A nanobody against the acid stress protein IbaG: residue replacements at the interface

The target is the acid stress protein IbaG from Gammaproteobacteria; the sequence used may be one domain of it.
Target sequence: MLGFASPCSSQLRTIPRLSNAVVSVNGMGMQVELIEQRLLEHFPSSDVKVNGDGSHFDVRVVSAAFLDLRAVKRQQLVYAAVNDWIKDGSLHAINIKALTPDEAQP
The binder is a nanobody of 117 residues, numbered sequentially along the chain shown rather than by an antibody scheme.
Starting binder sequence: QVQLQESGGGLVQPGGSLRLSCAASGFTSSIYYMRWYRQAPGEEREFVAFIDIKFGITNYADSVKGRFTISRDNGKNTLYLQMNSLKPEDTAVYFCVALTRNDEESWGQGTQVTVSS

Predicted starting complex, target first:
Amino acid sequence: MLGFASPCSSQLRTIPRLSNAVVSVNGMGMQVELIEQRLLEHFPSSDVKVNGDGSHFDVRVVSAAFLDLRAVKRQQLVYAAVNDWIKDGSLHAINIKALTPDEAQP
Amino acid sequence: QVQLQESGGGLVQPGGSLRLSCAASGFTSSIYYMRWYRQAPGEEREFVAFIDIKFGITNYADSVKGRFTISRDNGKNTLYLQMNSLKPEDTAVYFCVALTRNDEESWGQGTQVTVSS
């Protein structure tokens, strides 16, 4: 029981906008902004939208990197960008929509 | 700016092999993805192979899968395309393409590959 008694005050210190690097490192709850930042680093000039409820994340990446790639390869690229979080358990569930700019047109 | 120069093209018999090289110069640290494309006379440019620089994830056109291998030498900023079991249908000018973090495409001048008996 004592290991589960997380102080409520520590949750208030995890405001992602103010301390993004510190919040992401230790396997604490994964946050939308951290996933977005990582994906923007790995997909230059991309359009990234991440939504989630803390247990399931929907990720939309629009990038020229996906030109002429099949869906499974696109997903492999996105997974590779966050694989360390998947391996350490910080990121459990991610649903990926990987589009080229042409595919993303209305 | 990134500049690309292909080499290694030539005339080869069906079933033969060639290794294309693409030497990158300039601001090469900005390159994130590299591709090979090819274009035969009177045809549209065709995707051949892709490599992600950081993770080494590759993808190939169905027409070359199992015969061609894309790779790169990190220390020399050189992209390779190993082409085995060449067919007359592989005859084309082959272009190396780099995509940079500024969403800029850089294209090489192309190298001719001719597969003929």

The structures here are computed, and each verdict on binding derives from scoring those predicted interfaces; nothing has been measured.

The site on the target combines helix residues (E41, H42, A64, A65, F66, K73, L77, A80, A81), the strand residue S63, and two loop stretches, F43 to S45 and L67 to R70. It therefore offers small greasy surfaces, exposed backbone and a few charges. In the starting design, binder residues Y32, Y33 and R35 in CDR1 face P44, A65 and L67. In CDR2, F50, D52 and I57 lie against L77, F55 meets A80, and N59 reaches the loop at D68. In CDR3, L99, R101 and D103 cover A64, P44 and S45. The framework residue D62 forms a salt bridge with the target's R70. Each step below is compared with the best design so far, which at first is the starting design.

The first step is I57V in CDR2. With this replacement, predicted binding comes out weaker than for the starting design. I57 rests against Q76 and L77 of the target, whereas V57 keeps only L77. The shorter side chain probably covers less of the helix. The starting design is retained.

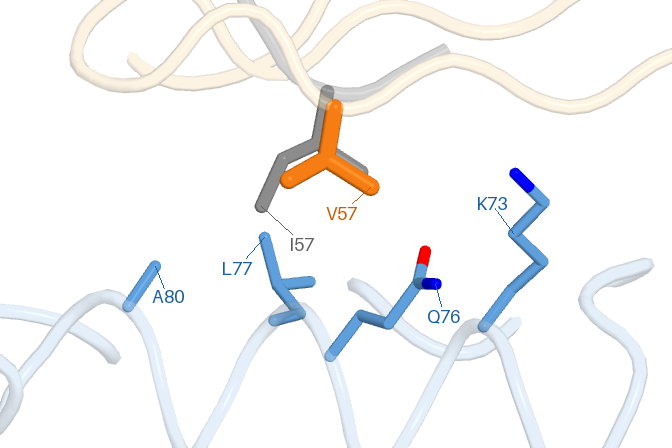
Close-up of I57V with target residues K73, Q76, L77 and A80; the old side chain is gray, the new one orange and the target blue. Only one of the repeated predictions is pictured each time, with dashes for its possible hydrogen bonds; the discussion ignores those that don't recur across predictions.

The same position then receives a large aromatic residue, I57Y. For this variant, the predicted strength of binding shrinks greatly. The model finds no reliable placement for the complex, so no new contacts can be read. Tyrosine may be too bulky or too polar for the place isoleucine occupies against Q76 and L77. The starting design still stands.

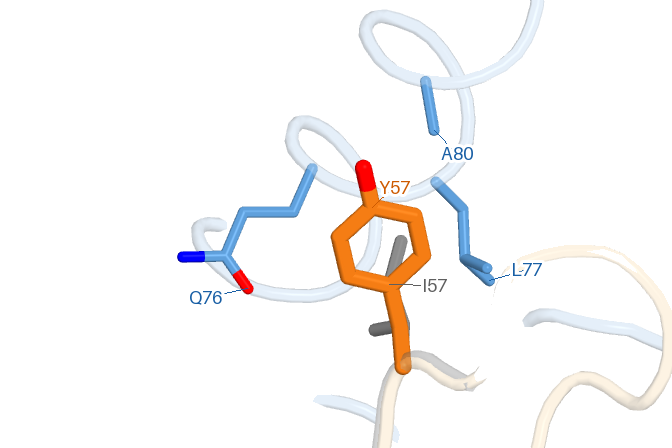
Close-up of I57Y, laid onto the earlier design's pose, with target residues Q76, L77 and A80.

N59P, near the end of CDR2, is computed to be a setback. The N59 side chain hydrogen-bonds to the backbone of the target's D68 and lies against L69 and K73. Proline has no polar side chain with which to replace that bond, a likely part of the loss, though the variant's pose is too uncertain to show what remains. The starting design is kept.

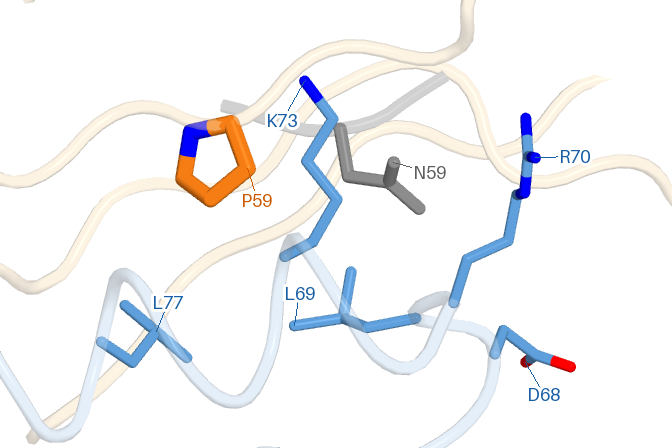
Close-up of N59P with target residues D68, L69, R70, K73 and L77.

With F55L, also in CDR2, predicted binding comes out stronger than for the starting design. F55 touches A80 alone; L55 touches both H42 and A80. The smaller, flexible greasy chain seems to suit this surface, even though the N59 bond to the D68 backbone disappears from the model. The design with L55 becomes the best so far.

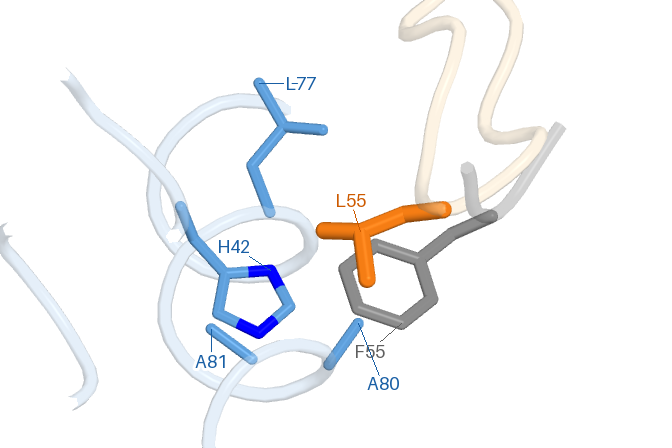
Close-up of F55L with target residues H42, L77, A80 and A81.

Position 55 is changed again, by L55Y. For this variant, the modelled strength of binding shrinks. Y55 still meets H42 and A80, so the list of contacts does not explain the loss; the larger ring with its polar hydroxyl may simply fit less well than leucine. L55 is kept.

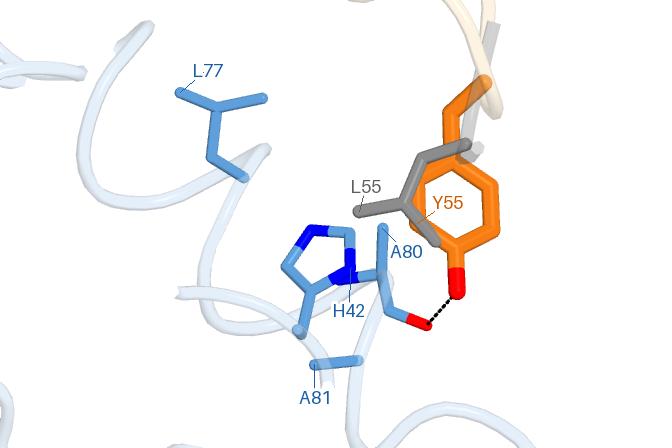
Close-up of L55Y with target residues H42, L77, A80 and A81.

D103Y, in CDR3, is predicted to be a setback. D103 makes only slight contact with P44, S45 and A64. Y103 gains much more, with side-chain hydrogen bonds to the backbone of S45 and S46 and contacts with S45, S63 and A64. Elsewhere D52 gains a hydrogen bond to H42, but K54 loses its contact there. The new contacts may come at the cost of disturbing CDR2. D103 stays in the best design so far.

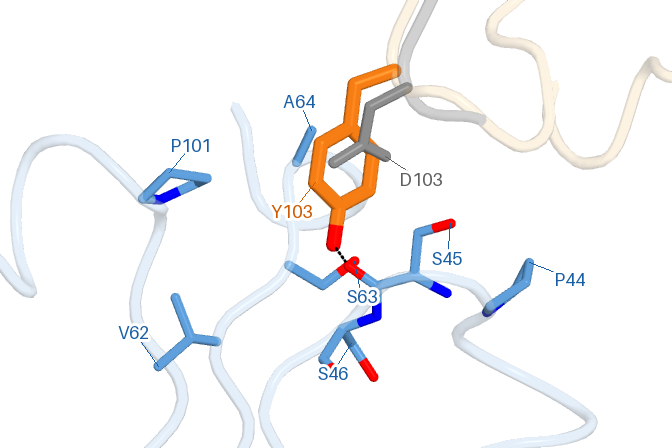
Close-up of D103Y with target residues P44, S45, S46, V62, S63, A64 and P101.

With R35K, in CDR1, computed binding comes out far weaker than for the best design so far. The R35 side chain hydrogen-bonds to the backbone of the target's A65 and L67 and also lies against L67. Lysine keeps the positive charge but has fewer groups able to hydrogen-bond, so it probably cannot replace both bonds. The variant has no dependable pose, and R35 is retained.

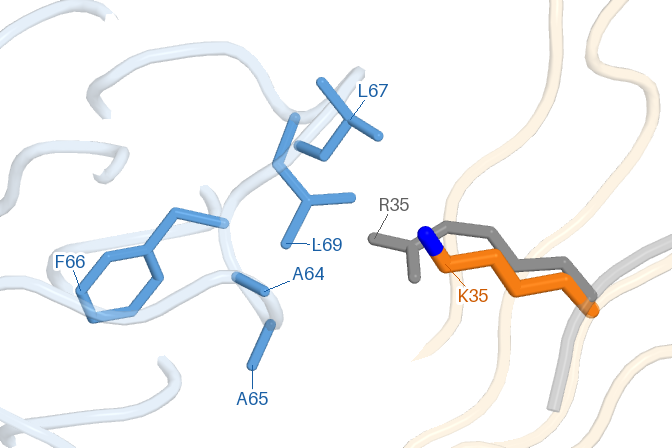
Close-up of R35K with target residues A64, A65, F66, L67 and L69.

For the Y32F variant, in CDR1, the predicted strength of binding persists, about equal to that of the best design so far. Y32 lies against the target's P44, and F32 does the same. The two differ only by a hydroxyl, which appears to contribute little here. The replacement is not carried forward, and Y32 remains.

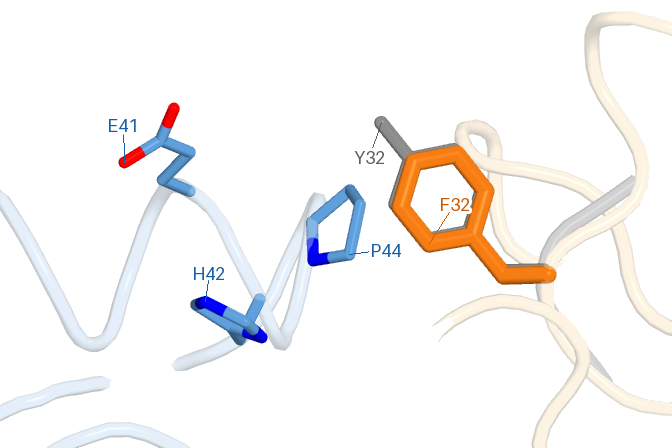
Close-up of Y32F with target residues E41, H42 and P44.

I57K is a large setback in the predictions. In the current best design, I57 touches Q76, L77 and A80, a largely greasy patch. Lysine brings a positive charge to it, with the target's own K73 nearby, which is a plausible reason for the loss. No trustworthy pose emerges to test this, and I57 stays.

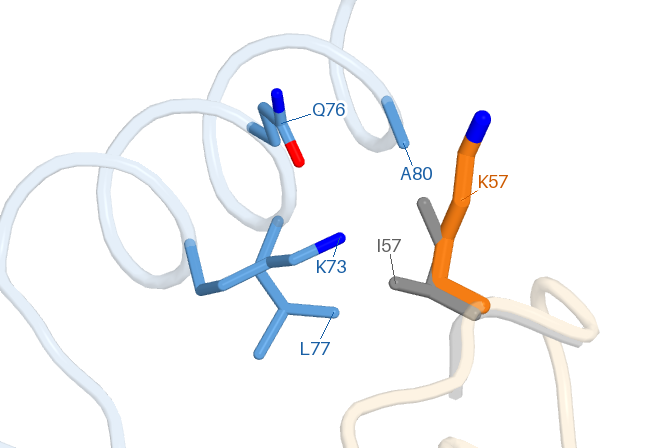
Close-up of I57K with target residues K73, Q76, L77 and A80.

With R101E, in CDR3, binding is predicted to be weaker than for the best design so far. E101 keeps both of R101's interactions, the contact with P44 and the hydrogen bond from its own backbone to S45. Since these are unchanged, the loss may relate to the reversed charge, although the contacts do not show how. R101 is kept.

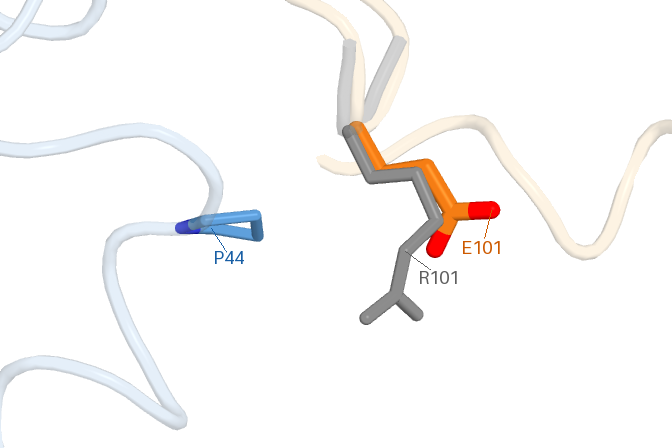
Close-up of R101E with target residue P44.

The same residue is next made aromatic, by R101Y. For this variant too, the expected strength of binding shrinks. Y101 again retains the P44 contact and the backbone hydrogen bond to S45. What it shares with glutamate is the absence of arginine's positive charge, so that charge may matter, but no listed contact proves it. R101 remains.

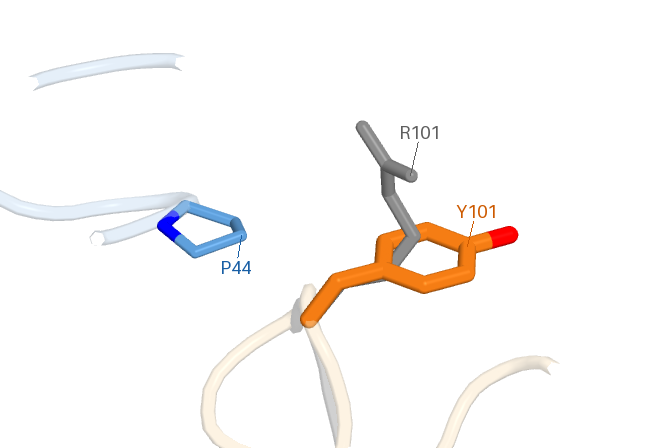
Close-up of R101Y with target residue P44.

L55W, back in CDR2, is computed to be a large setback. L55 sits against H42 and A80, while the variant settles into no convincing pose. Tryptophan is much bulkier than leucine, and probably too large for this spot. L55 is retained.

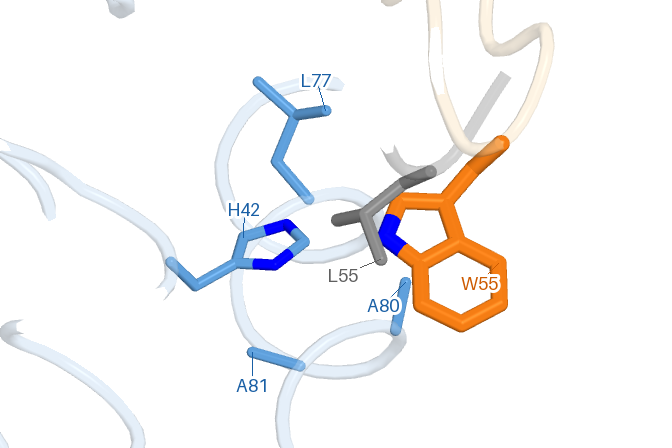
Close-up of L55W with target residues H42, L77, A80 and A81.

With E105A, in CDR3, modelled binding comes out far weaker than for the best design so far. Neither E105 nor A105 has a lasting contact with the target, yet the whole pose shifts. E105 may help to hold the binder's own loop in shape, but the contacts do not settle the matter. E105 stays.

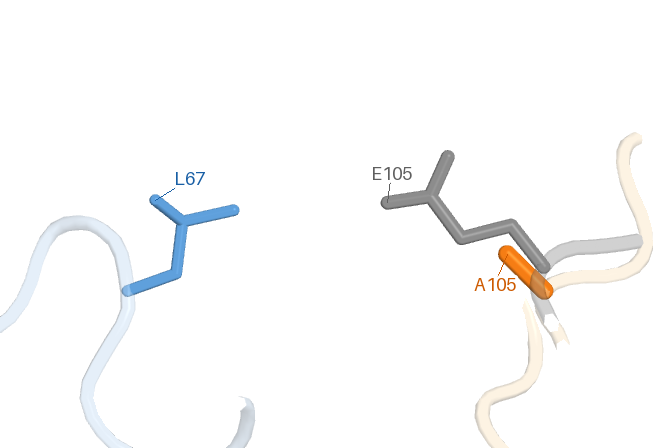
Close-up of E105A with target residue L67.

For the Y32H variant, the predicted strength of binding shrinks. H32 still lies against P44, as Y32 does, so the contacts do not account for the change. Histidine's more polar ring may be less suited to this proline. Y32 is kept.

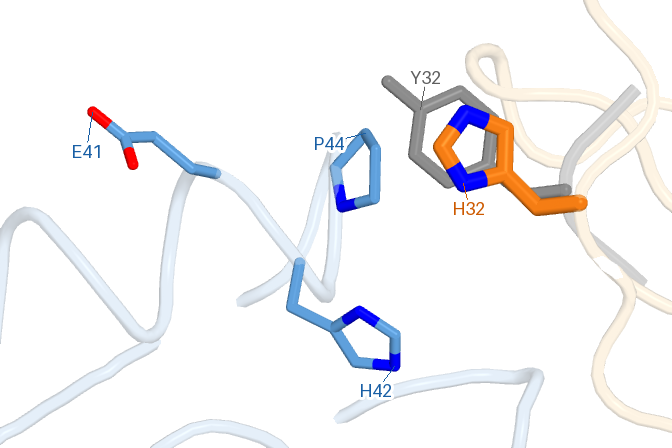
Close-up of Y32H with target residues E41, H42 and P44.

K54S, in CDR2, is a setback by prediction. K54 forms a salt bridge with the target's E41 and lies against H42; S54 has only a faint contact with H42. Serine is short and uncharged, so losing the salt bridge is a likely cause. I57 also loses its contact with Q76. K54 stays.

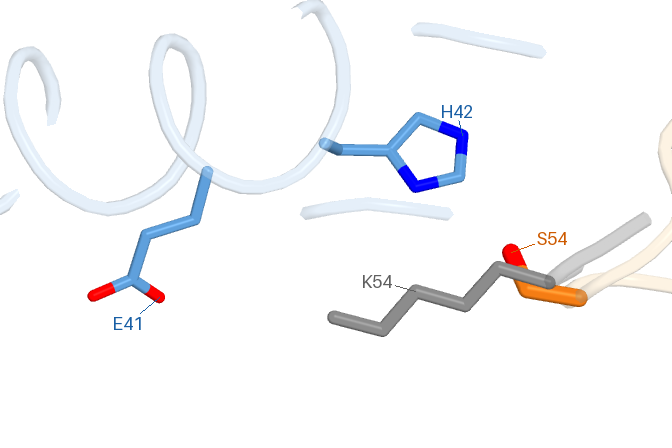
Close-up of K54S with target residues E41 and H42.

With D52W, in CDR2, predicted binding comes out stronger than for the best design so far. D52 touches only L77, whereas W52 reaches H42, F43 and L77. A broad aromatic ring in place of a small charged chain probably buries more greasy surface. The framework residue Y37 also gains contact with D68, while L55 loses H42 and I57 loses Q76. The design with L55 and W52 is now the best so far.

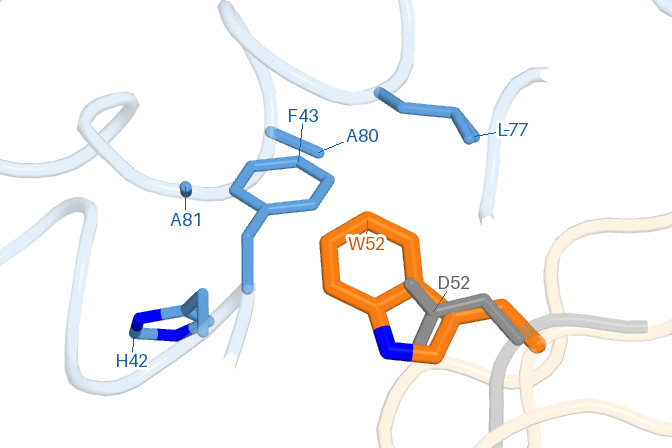
Close-up of D52W with target residues H42, F43, L77, A80 and A81.

For the Y32A variant, made in that design, the predicted strength of binding grows. A32 has no lasting contact with the target, so the touch on P44 is lost, while L55 regains H42. The ring at position 32 may have been of little value, with the smaller residue letting its neighbors settle better, but the contacts only partly support this. A32 joins L55 and W52 in the best design so far.

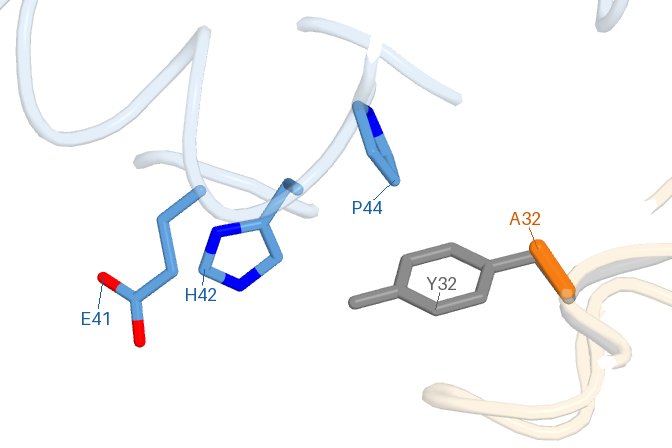
Close-up of Y32A with target residues E41, H42 and P44.

Y33S, the neighboring position in CDR1, is a large setback in the predictions. The Y33 side chain hydrogen-bonds to the backbone of H42 and its ring lies against A65. Serine is too small to offer that ring, which probably explains much of the loss, though the variant has no reliable pose. Y33 is retained.

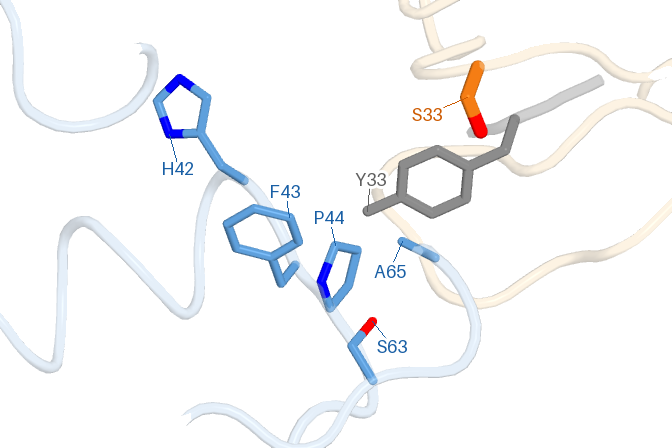
Close-up of Y33S with target residues H42, F43, P44, S63 and A65.

The best design overall therefore carries F55L, D52W and Y32A, and is predicted to bind far more strongly than the starting design.
Final binder sequence: QVQLQESGGGLVQPGGSLRLSCAASGFTSSIAYMRWYRQAPGEEREFVAFIWIKLGITNYADSVKGRFTISRDNGKNTLYLQMNSLKPEDTAVYFCVALTRNDEESWGQGTQVTVSS

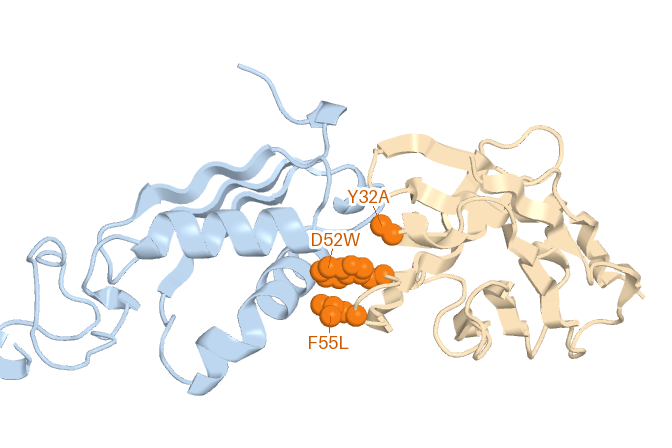
The whole final complex, with the target pale blue, the binder pale orange and the side chains that differ from the start shown as orange spheres.

Taken together, the predictions favor a binder whose CDR2 lays greasy side chains along the target's helix residues. Position 52 favors a broad aromatic residue that spans H42, F43 and L77. Position 55 favors leucine against H42 and A80; all three aromatic residues modelled there do less well. Position 57 favors isoleucine beside L77, since trimming it costs some binding and tyrosine or lysine costs much more.

Polar side chains are favored where they have a definite partner. R35 serves the exposed backbone of A65 and L67, and lysine does not substitute for it. Y33 combines a hydrogen bond to the H42 backbone with a ring against A65. K54 is best kept long and positive near E41 and H42. N59 is better than proline beside L69 and K73, although its bond to D68 is absent from the final model. D62 pairs with R70, but no replacement tests it.

Some lessons are less certain. Position 32 needs no large side chain: alanine is favored, phenylalanine matches tyrosine and histidine is worse, though these were not all compared in the same design. In CDR3, arginine at 101, aspartate at 103 and glutamate at 105 are each favored over the alternatives modelled, for reasons the contacts leave partly open. The main things to avoid are bulk at 55, charge at 57, the loss of the anchoring side chains at 33 and 35, and the assumption that added contacts, as with tyrosine at 103, must improve predicted binding.